Designing a minibinder for the zinc resistance-associated protein of Halothiobacillus

The binder covers a helical surface of the Halothiobacillus zinc resistance-associated protein, where aromatic and aliphatic side chains lie among charged and polar ones. It is a 75-residue minibinder that meets this surface with its second and third helices. All structures and binding effects described here come from computation, and none has been measured.

Target sequence: MNKRALTLSAFAAATLMATALLPVQAGTSAQHKSAAESAQIVNLMPVLLHHEQSLDLTAEQKAFFAAWMKKYPPRRAEIEQDVADMRAKLRALILEGGHQAQRDFMIQQLGASHAQLLMMSALDVETVQEHLSKAQYRKLVDLYRAGEK

Starting binder sequence: MEELFEKVEQILIKLAKATSAEERQDLLFDFQDLQRGSSSIRKKKFFNEIAFVIVTYPPDEILEEGKKVIDKYKA

Predicted complex (target, then binder):
Amino acid sequence: MNKRALTLSAFAAATLMATALLPVQAGTSAQHKSAAESAQIVNLMPVLLHHEQSLDLTAEQKAFFAAWMKKYPPRRAEIEQDVADMRAKLRALILEGGHQAQRDFMIQQLGASHAQLLMMSALDVETVQEHLSKAQYRKLVDLYRAGEK
Amino acid sequence: MEELFEKVEQILIKLAKATSAEERQDLLFDFQDLQRGSSSIRKKKFFNEIAFVIVTYPPDEILEEGKKVIDKYKA
Repeated sequence: MNKRALTLSAFAAATLMATALLPVQAGTSAQHKSAAESAQIVNLMPVLLHHEQSLDLTAEQKAFFAAWMKKYPPRRAEIEQDVADMRAKLRALILEGGHQAQRDFMIQQLGASHAQLLMMSALDVETVQEHLSKAQYRKLVDLYRAGEK
Repeated sequence: MEELFEKVEQILIKLAKATSAEERQDLLFDFQDLQRGSSSIRKKKFFNEIAFVIVTYPPDEILEEGKKVIDKYKA
């Protein structure tokens, strides 16, 4: 049996299966960003900002969270991009094989970056709690949990 | 590397003394700025180990554990 002929056969079969339509939501995939890659374990700020009036936020509290939104999300996005880049490099190293020391280094680097992202999410919640009354924070958490569904 | 060790030690000292989550977040960003500026594999390994100290240990242990990592990389 000619191995070249088998290769051409598999290529032709794959070509016939490639008539699948592109997803209609390809243009909207930016709206649904990969939740598995960039999902924050807890993010209270969208709920807080959406419910500012019902939470009875003071002018000082509103100013604080407005400044917060200019400062912290851009920094988180930088780290998330670094994680995405590291994931792509690690995937390539795993598939290529033969680079165990470099692969193991990338695993540690990716793990350290993920741990920092988790710590950042925890500190975000603590910062929110530090700048709300107990009653405001409890209501915020209730609103957040109601929206998880 | 000596200037880098000093900058990291100062961040660890401040993290150990921080009294608010906002202050700790700002200090973590300062650490990440140094980390992103590192180009060598040895520096990146150093920053990975310090990052795990920062996220693993409570404030009263961060400086001691971080100094162990610094001493390891000075050797």

Each variant is made from the running best, initially the starting binder, and is compared with it. Substitutions are always in the binder.

What does Lys44Arg, in helix 3, do? Result: The variant is predicted to bind worse, so lysine stays. Either side chain rests against the target's Phe105, and the binder even adds contacts elsewhere, so the contacts do not explain the decline.

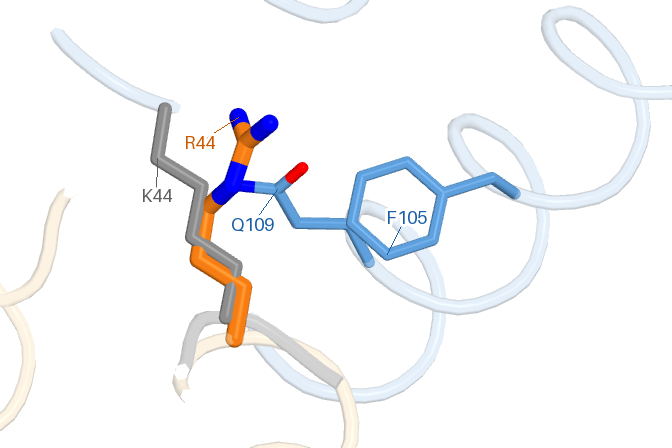
Lys44Arg beside Phe105 and Gln109, with the old side chain gray, the new one orange and target residues blue, as in all the close-ups. Each close-up shows one of several predicted models, with close polar atoms joined by dashes; the discussion ignores those that don't recur across predictions.

How does Glu22Thr, in helix 2, fare? Result: It is superior by the score and enters the running best. Glutamate lies against the target's Phe64 and makes a backbone hydrogen bond to Thr127, whereas threonine packs against Tyr72 and Thr127. The binder's Ala21, Asp26 and Leu28 also gain packing, suggesting that a short, uncharged side chain lets this helix settle more snugly.

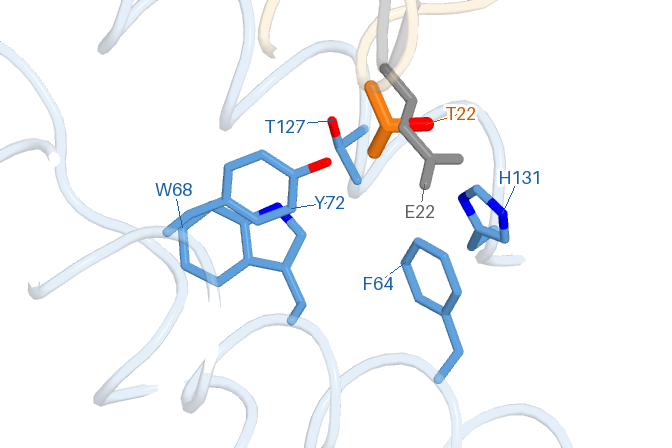
Glu22Thr with the target's Phe64, Trp68, Tyr72 and Thr127.

What happens when Asn48Thr and Phe52Tyr are combined in helix 3? Result: The pair is predicted to bind better, and both are carried forward. Position 48 trades contact with the target's Gln109 and Ala112 for Gln108. Tyrosine keeps phenylalanine's packing on Gly111 and Ala112 and adds hydrogen bonds to the backbone of Gln108 and Ala112. Those bonds may help, but neither substitution is tested alone.

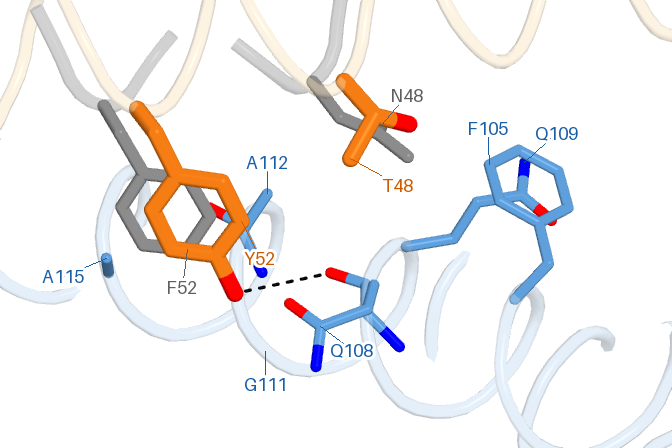
Asn48Thr and Phe52Tyr near the target's Gln108, Gln109, Gly111 and Ala112.

What is the effect of Leu28Glu with Phe29Ala, in helix 2? Result: This variant scores far below the running best. Leu28 packs against the target's Met119 and Met120, while glutamate only grazes Met119 and Leu123. Phe29 spans Tyr72, Arg75, Arg76, Ile79 and Met120, of which alanine retains just Arg75. Losing so much nonpolar contact, and putting a charge beside methionine, probably outweighs the hydrogen bonds gained elsewhere.

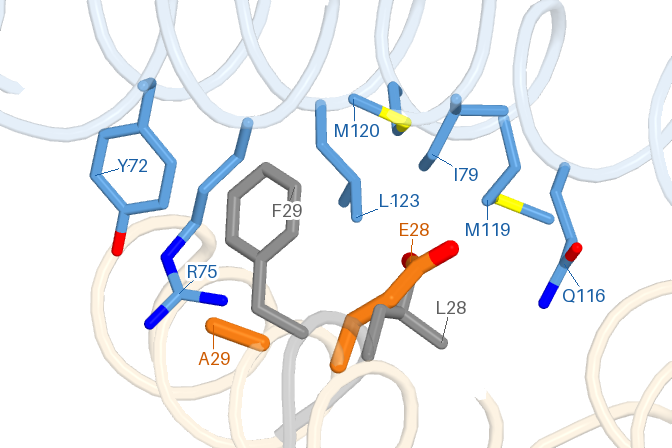
Leu28Glu and Phe29Ala facing the target's Tyr72, Arg75, Ile79, Met119 and Met120.

Does Gln32Asn, in helix 2, change anything? Result: The score is essentially level, and Gln32 stays. The shorter amide still touches the target's Ile79 but loses the hydrogen bond to Gln116, which therefore seems dispensable.

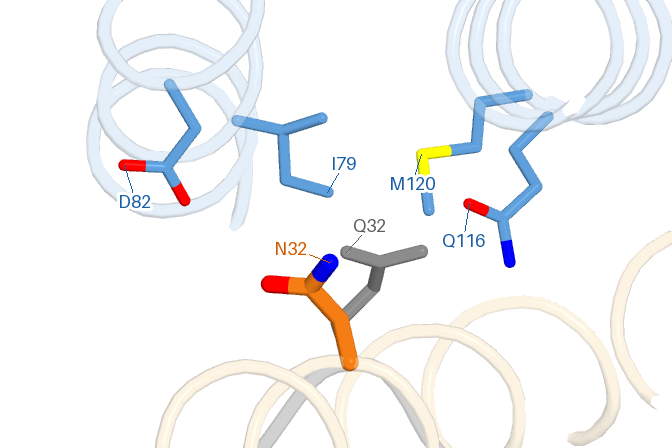
Gln32Asn with the target's Ile79 and Gln116.

How do Phe29Asn and Tyr52Arg, one on each contacting helix, perform together? Result: They score about even with the running best and are not adopted. Asn29 gives up the ring's broad packing, keeping only the target's Arg75, to which it adds a backbone hydrogen bond. Arg52 replaces tyrosine's contacts with a hydrogen bond to Gln108, and the binder's Gln35 regains one to Gln116. These polar contacts may compensate; in any case, neither aromatic ring appears indispensable.

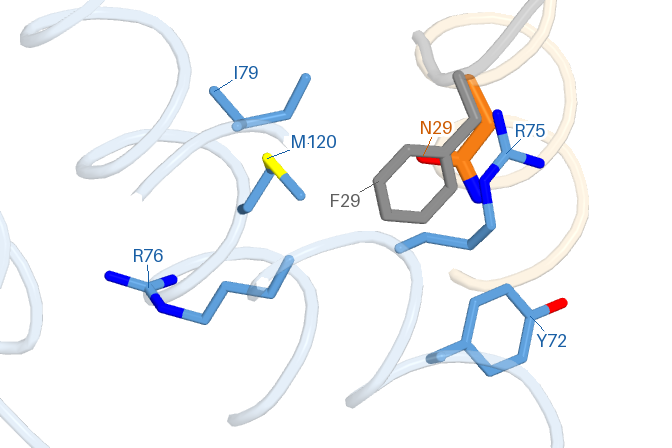
Phe29Asn among the target's Tyr72, Arg75, Arg76, Ile79 and Met120.

What comes of Ile41Leu, in helix 3? Result: Predicted binding is about the same, so isoleucine remains. Ile41 has no stable target contact in the running best, whereas leucine reaches Phe105. Meanwhile the binder's Gln25 loses contact with Leu123, and there is no net benefit.

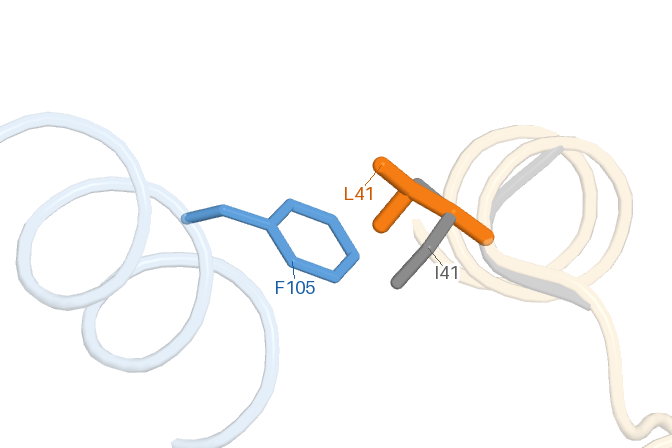
Ile41Leu next to the target's Phe105.

How does Arg24Lys, in helix 2, compare? Result: The two designs score alike, and arginine is retained. Both side chains lie against the target's Leu123, presumably through the hydrocarbon stem they share.

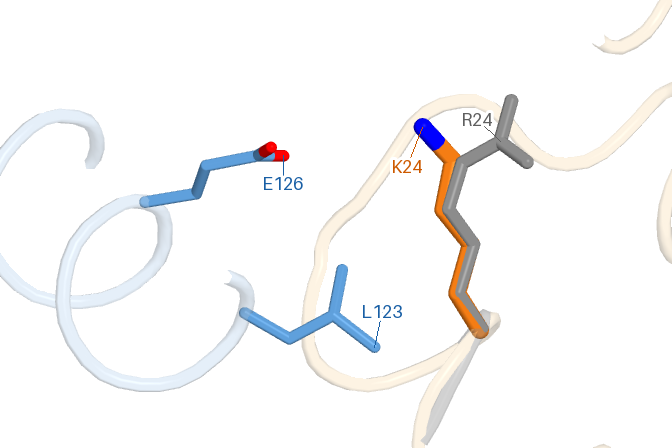
Arg24Lys near the target's Leu123 and Glu126, with the old binder laid onto the new pose.

What follows from Gln25Ile and Arg36Glu, both in helix 2? Result: The variant is inferior by the score. Isoleucine preserves glutamine's packing against the target's Tyr72 and Leu123. Arg36, however, forms salt bridges with Glu78 and Asp82, and glutamate loses both while placing a negative charge near Glu78. Repulsion is a plausible cause, though a cost from Ile25 cannot be excluded.

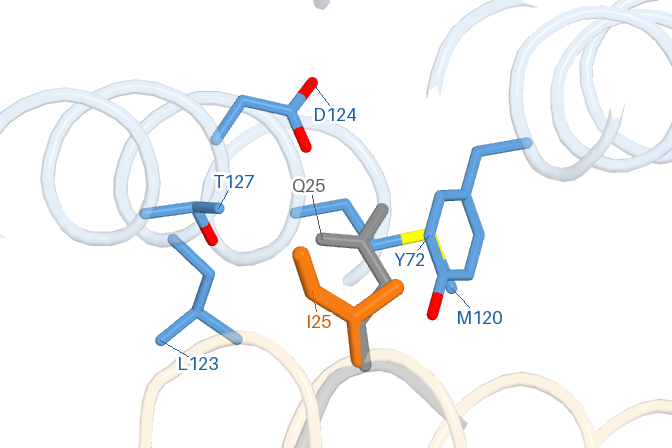
Gln25Ile with the target's Tyr72, Leu123 and Asp124.

What does Ala21Asp do at the start of helix 2? Result: It is predicted to bind far worse. Alanine nestles against the target's Leu123, Glu126 and Thr127, with a backbone hydrogen bond to Glu130. The aspartate variant yields no reliable model of the complex, so its contacts are unknown. A larger, negative side chain probably suits this close approach to two glutamates poorly.

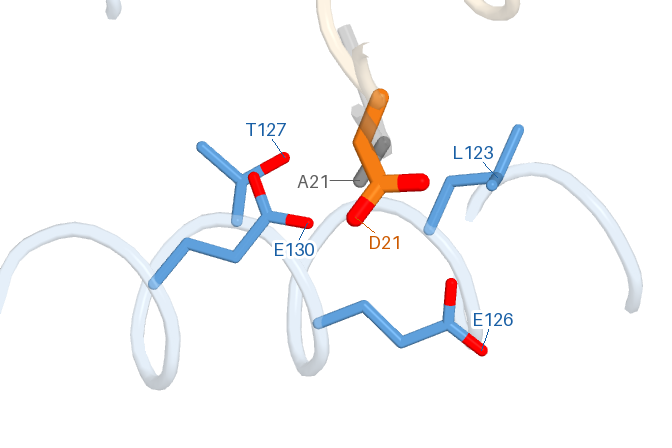
Ala21Asp with the target's Leu123, Glu126, Thr127 and Glu130.

Does Lys45Gln, in helix 3, make a difference? Result: The score hardly moves, and Lys45 stays. Glutamine lies on the target's Phe105 as lysine does, suggesting that this contact needs no positive charge.

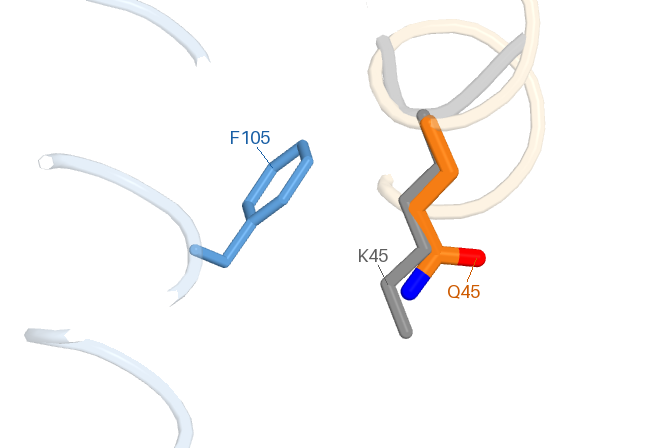
Lys45Gln beside the target's Phe105.

How does Ala21Gly fare alongside Gln25Ile? Result: Together they score below the running best. Glycine keeps the backbone hydrogen bond to the target's Glu130 but loses all of alanine's packing, and the binder's Thr22 loses its packing too. Ile25 adds Asp124 to its contacts with Tyr72 and Leu123. The missing methyl group may matter, but Ile25 now appears in two lower-scoring variants and could share the responsibility.

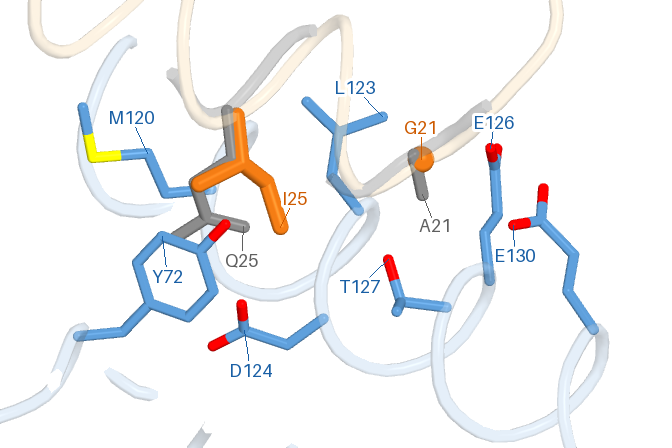
Ala21Gly and Gln25Ile facing the target's Tyr72, Leu123, Asp124, Glu126, Thr127 and Glu130.

What about Thr22Val with Leu28Trp? Result: Predicted binding is worse. Valine, similar in shape to threonine, keeps the contacts with the target's Tyr72 and Thr127. Tryptophan touches Gln116 and Met119 in place of leucine's two methionines, and the binder's Ala51 and Val55 lose contact with Gln116. The bulky ring may disturb the fit, although its effect is not separated from valine's.

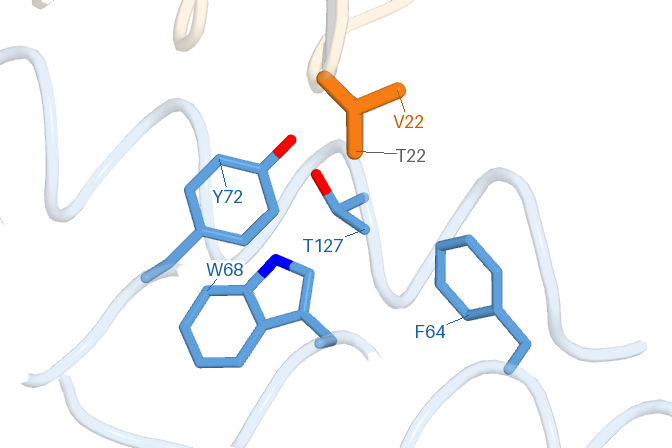
Thr22Val with the target's Phe64, Trp68, Tyr72 and Thr127.

What is the effect of Asp26Asn, in helix 2? Result: By the score, it is inferior to the running best. Asparagine keeps the hydrogen bond and packing with the target's Tyr72 but cannot form aspartate's salt bridge to Lys71. The binder's Thr22 and Gln25 also lose packing. Because the two side chains are so close in size, the charge is probably what counts.

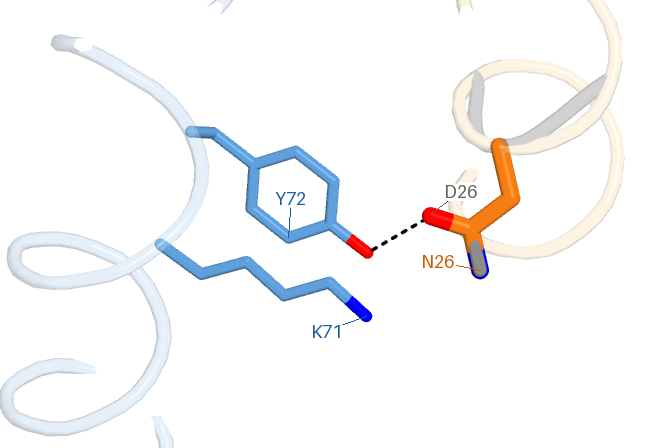
Asp26Asn beside the target's Lys71 and Tyr72.

How do Ala21Leu and Asp26Leu perform as a pair? Result: They score far below the running best, and the complex cannot be modelled with confidence. Leucine may be too large for alanine's place against the target's Leu123, Glu126 and Thr127. At position 26, it can offer neither the salt bridge to Lys71 nor the side-chain hydrogen bond to Tyr72. Either substitution could contribute.

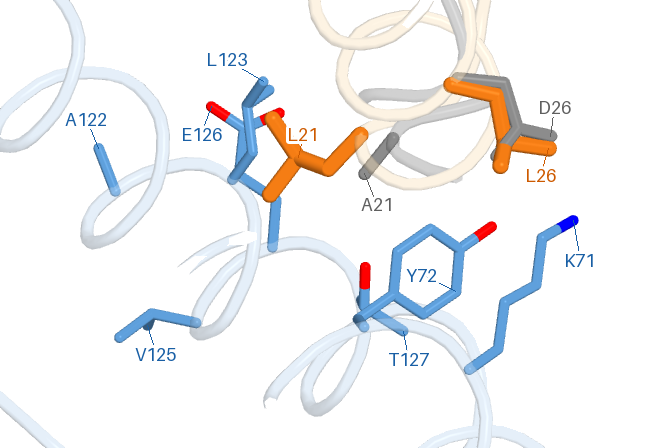
Ala21Leu and Asp26Leu near the target's Lys71, Tyr72, Leu123, Glu126 and Thr127, with the variant laid onto the earlier design's pose.

What happens with Phe29Tyr in helix 2 and Ile54Gln in helix 3? Result: The variant is predicted to bind worse. Tyrosine retains phenylalanine's packing and adds hydrogen bonds involving the target's Arg75 and the backbone of Arg76. Position 54 only brushes the target before and after, while the binder's Leu28 loses contact with Met119. These contacts give no clear explanation, and neither substitution can be singled out.

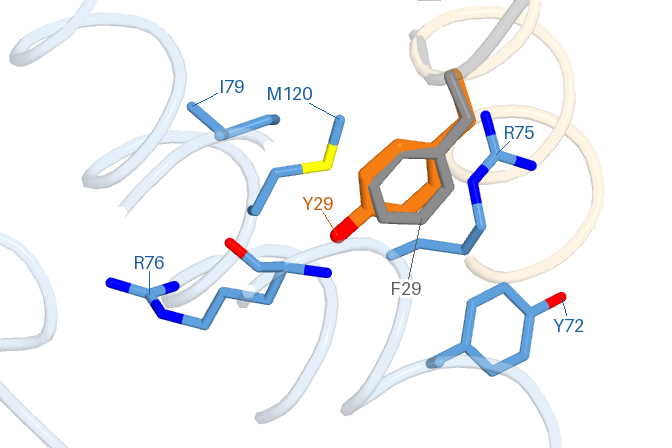
Phe29Tyr among the target's Tyr72, Arg75, Arg76, Ile79 and Met120.

What does Ser20Lys do in the loop before helix 2? Result: It roughly ties with the running best, and serine is kept. Both residues make only glancing contact with the target's Glu130, and the added positive charge forms no salt bridge.

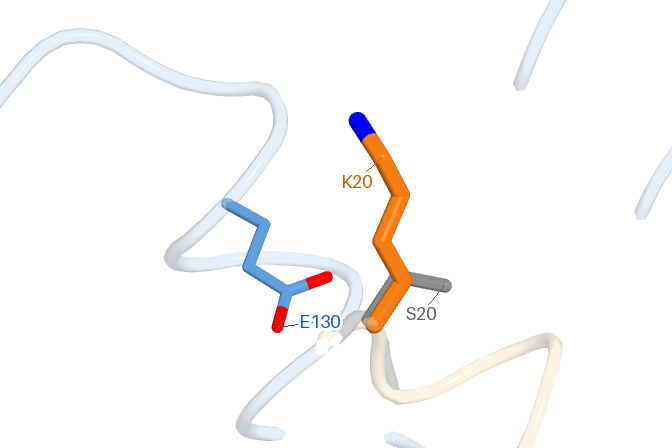
Ser20Lys near the target's Glu130.

How do Leu28Pro and Asp33Met, in helix 2, compare with the running best? Result: They are far inferior by the score. Proline keeps contact with the target's Met120 but loses Met119, and it tends to distort helices. Methionine gives up aspartate's salt bridge to Arg75 and finds no lasting partner. The binder's Thr22 also shifts from Tyr72 and Thr127 to Glu130, suggesting a displaced helix, though the two effects cannot be separated.

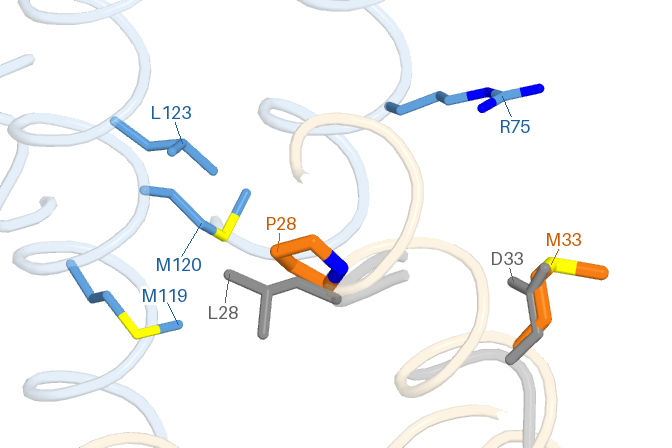
Leu28Pro and Asp33Met with the target's Arg75, Met119, Met120 and Leu123.

The best design overall carries Glu22Thr, Asn48Thr and Phe52Tyr. It is predicted to bind better than the starting binder, and its interface is modelled with confidence.

Final binder sequence: MEELFEKVEQILIKLAKATSATERQDLLFDFQDLQRGSSSIRKKKFFTEIAYVIVTYPPDEILEEGKKVIDKYKA

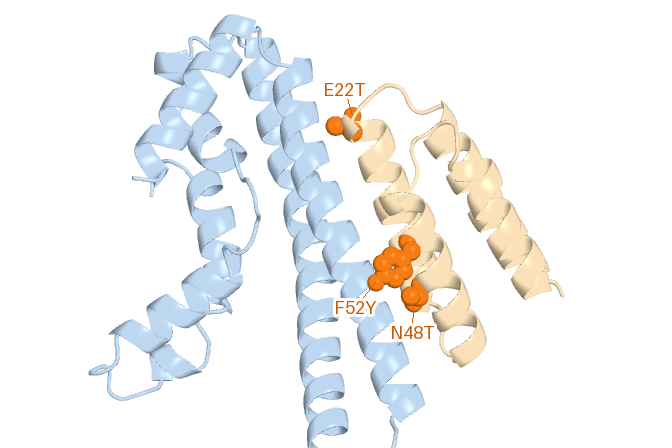
The whole final complex, with the target pale blue, the binder pale orange and the side chains that differ from the start as orange spheres.

Against this target, the predictions favor a closely fitted helix 2. That means a small alanine at binder position 21, threonine at 22 against the target's Tyr72 and Thr127, and leucine at 28 on Met119 and Met120. They also favor matched charges: Asp26 opposite the target's Lys71 and, on evidence from paired substitutions only, Asp33 opposite Arg75 and Arg36 opposite Glu78 and Asp82. On helix 3, they favor Thr48 and Tyr52 together, in the region of the target's Gln108, Gly111 and Ala112.

Phe29 supplies broad packing, although one polar combination scores as well without it, and binder positions 20, 24, 32, 41 and 45 tolerate the substitutions tried. The predictions argue against aspartate at 21, asparagine at 26 and arginine at 44. Less directly, they discourage glycine or leucine at 21, isoleucine at 25, a charged, bulky or helix-breaking residue at 28, and a negative charge at 36.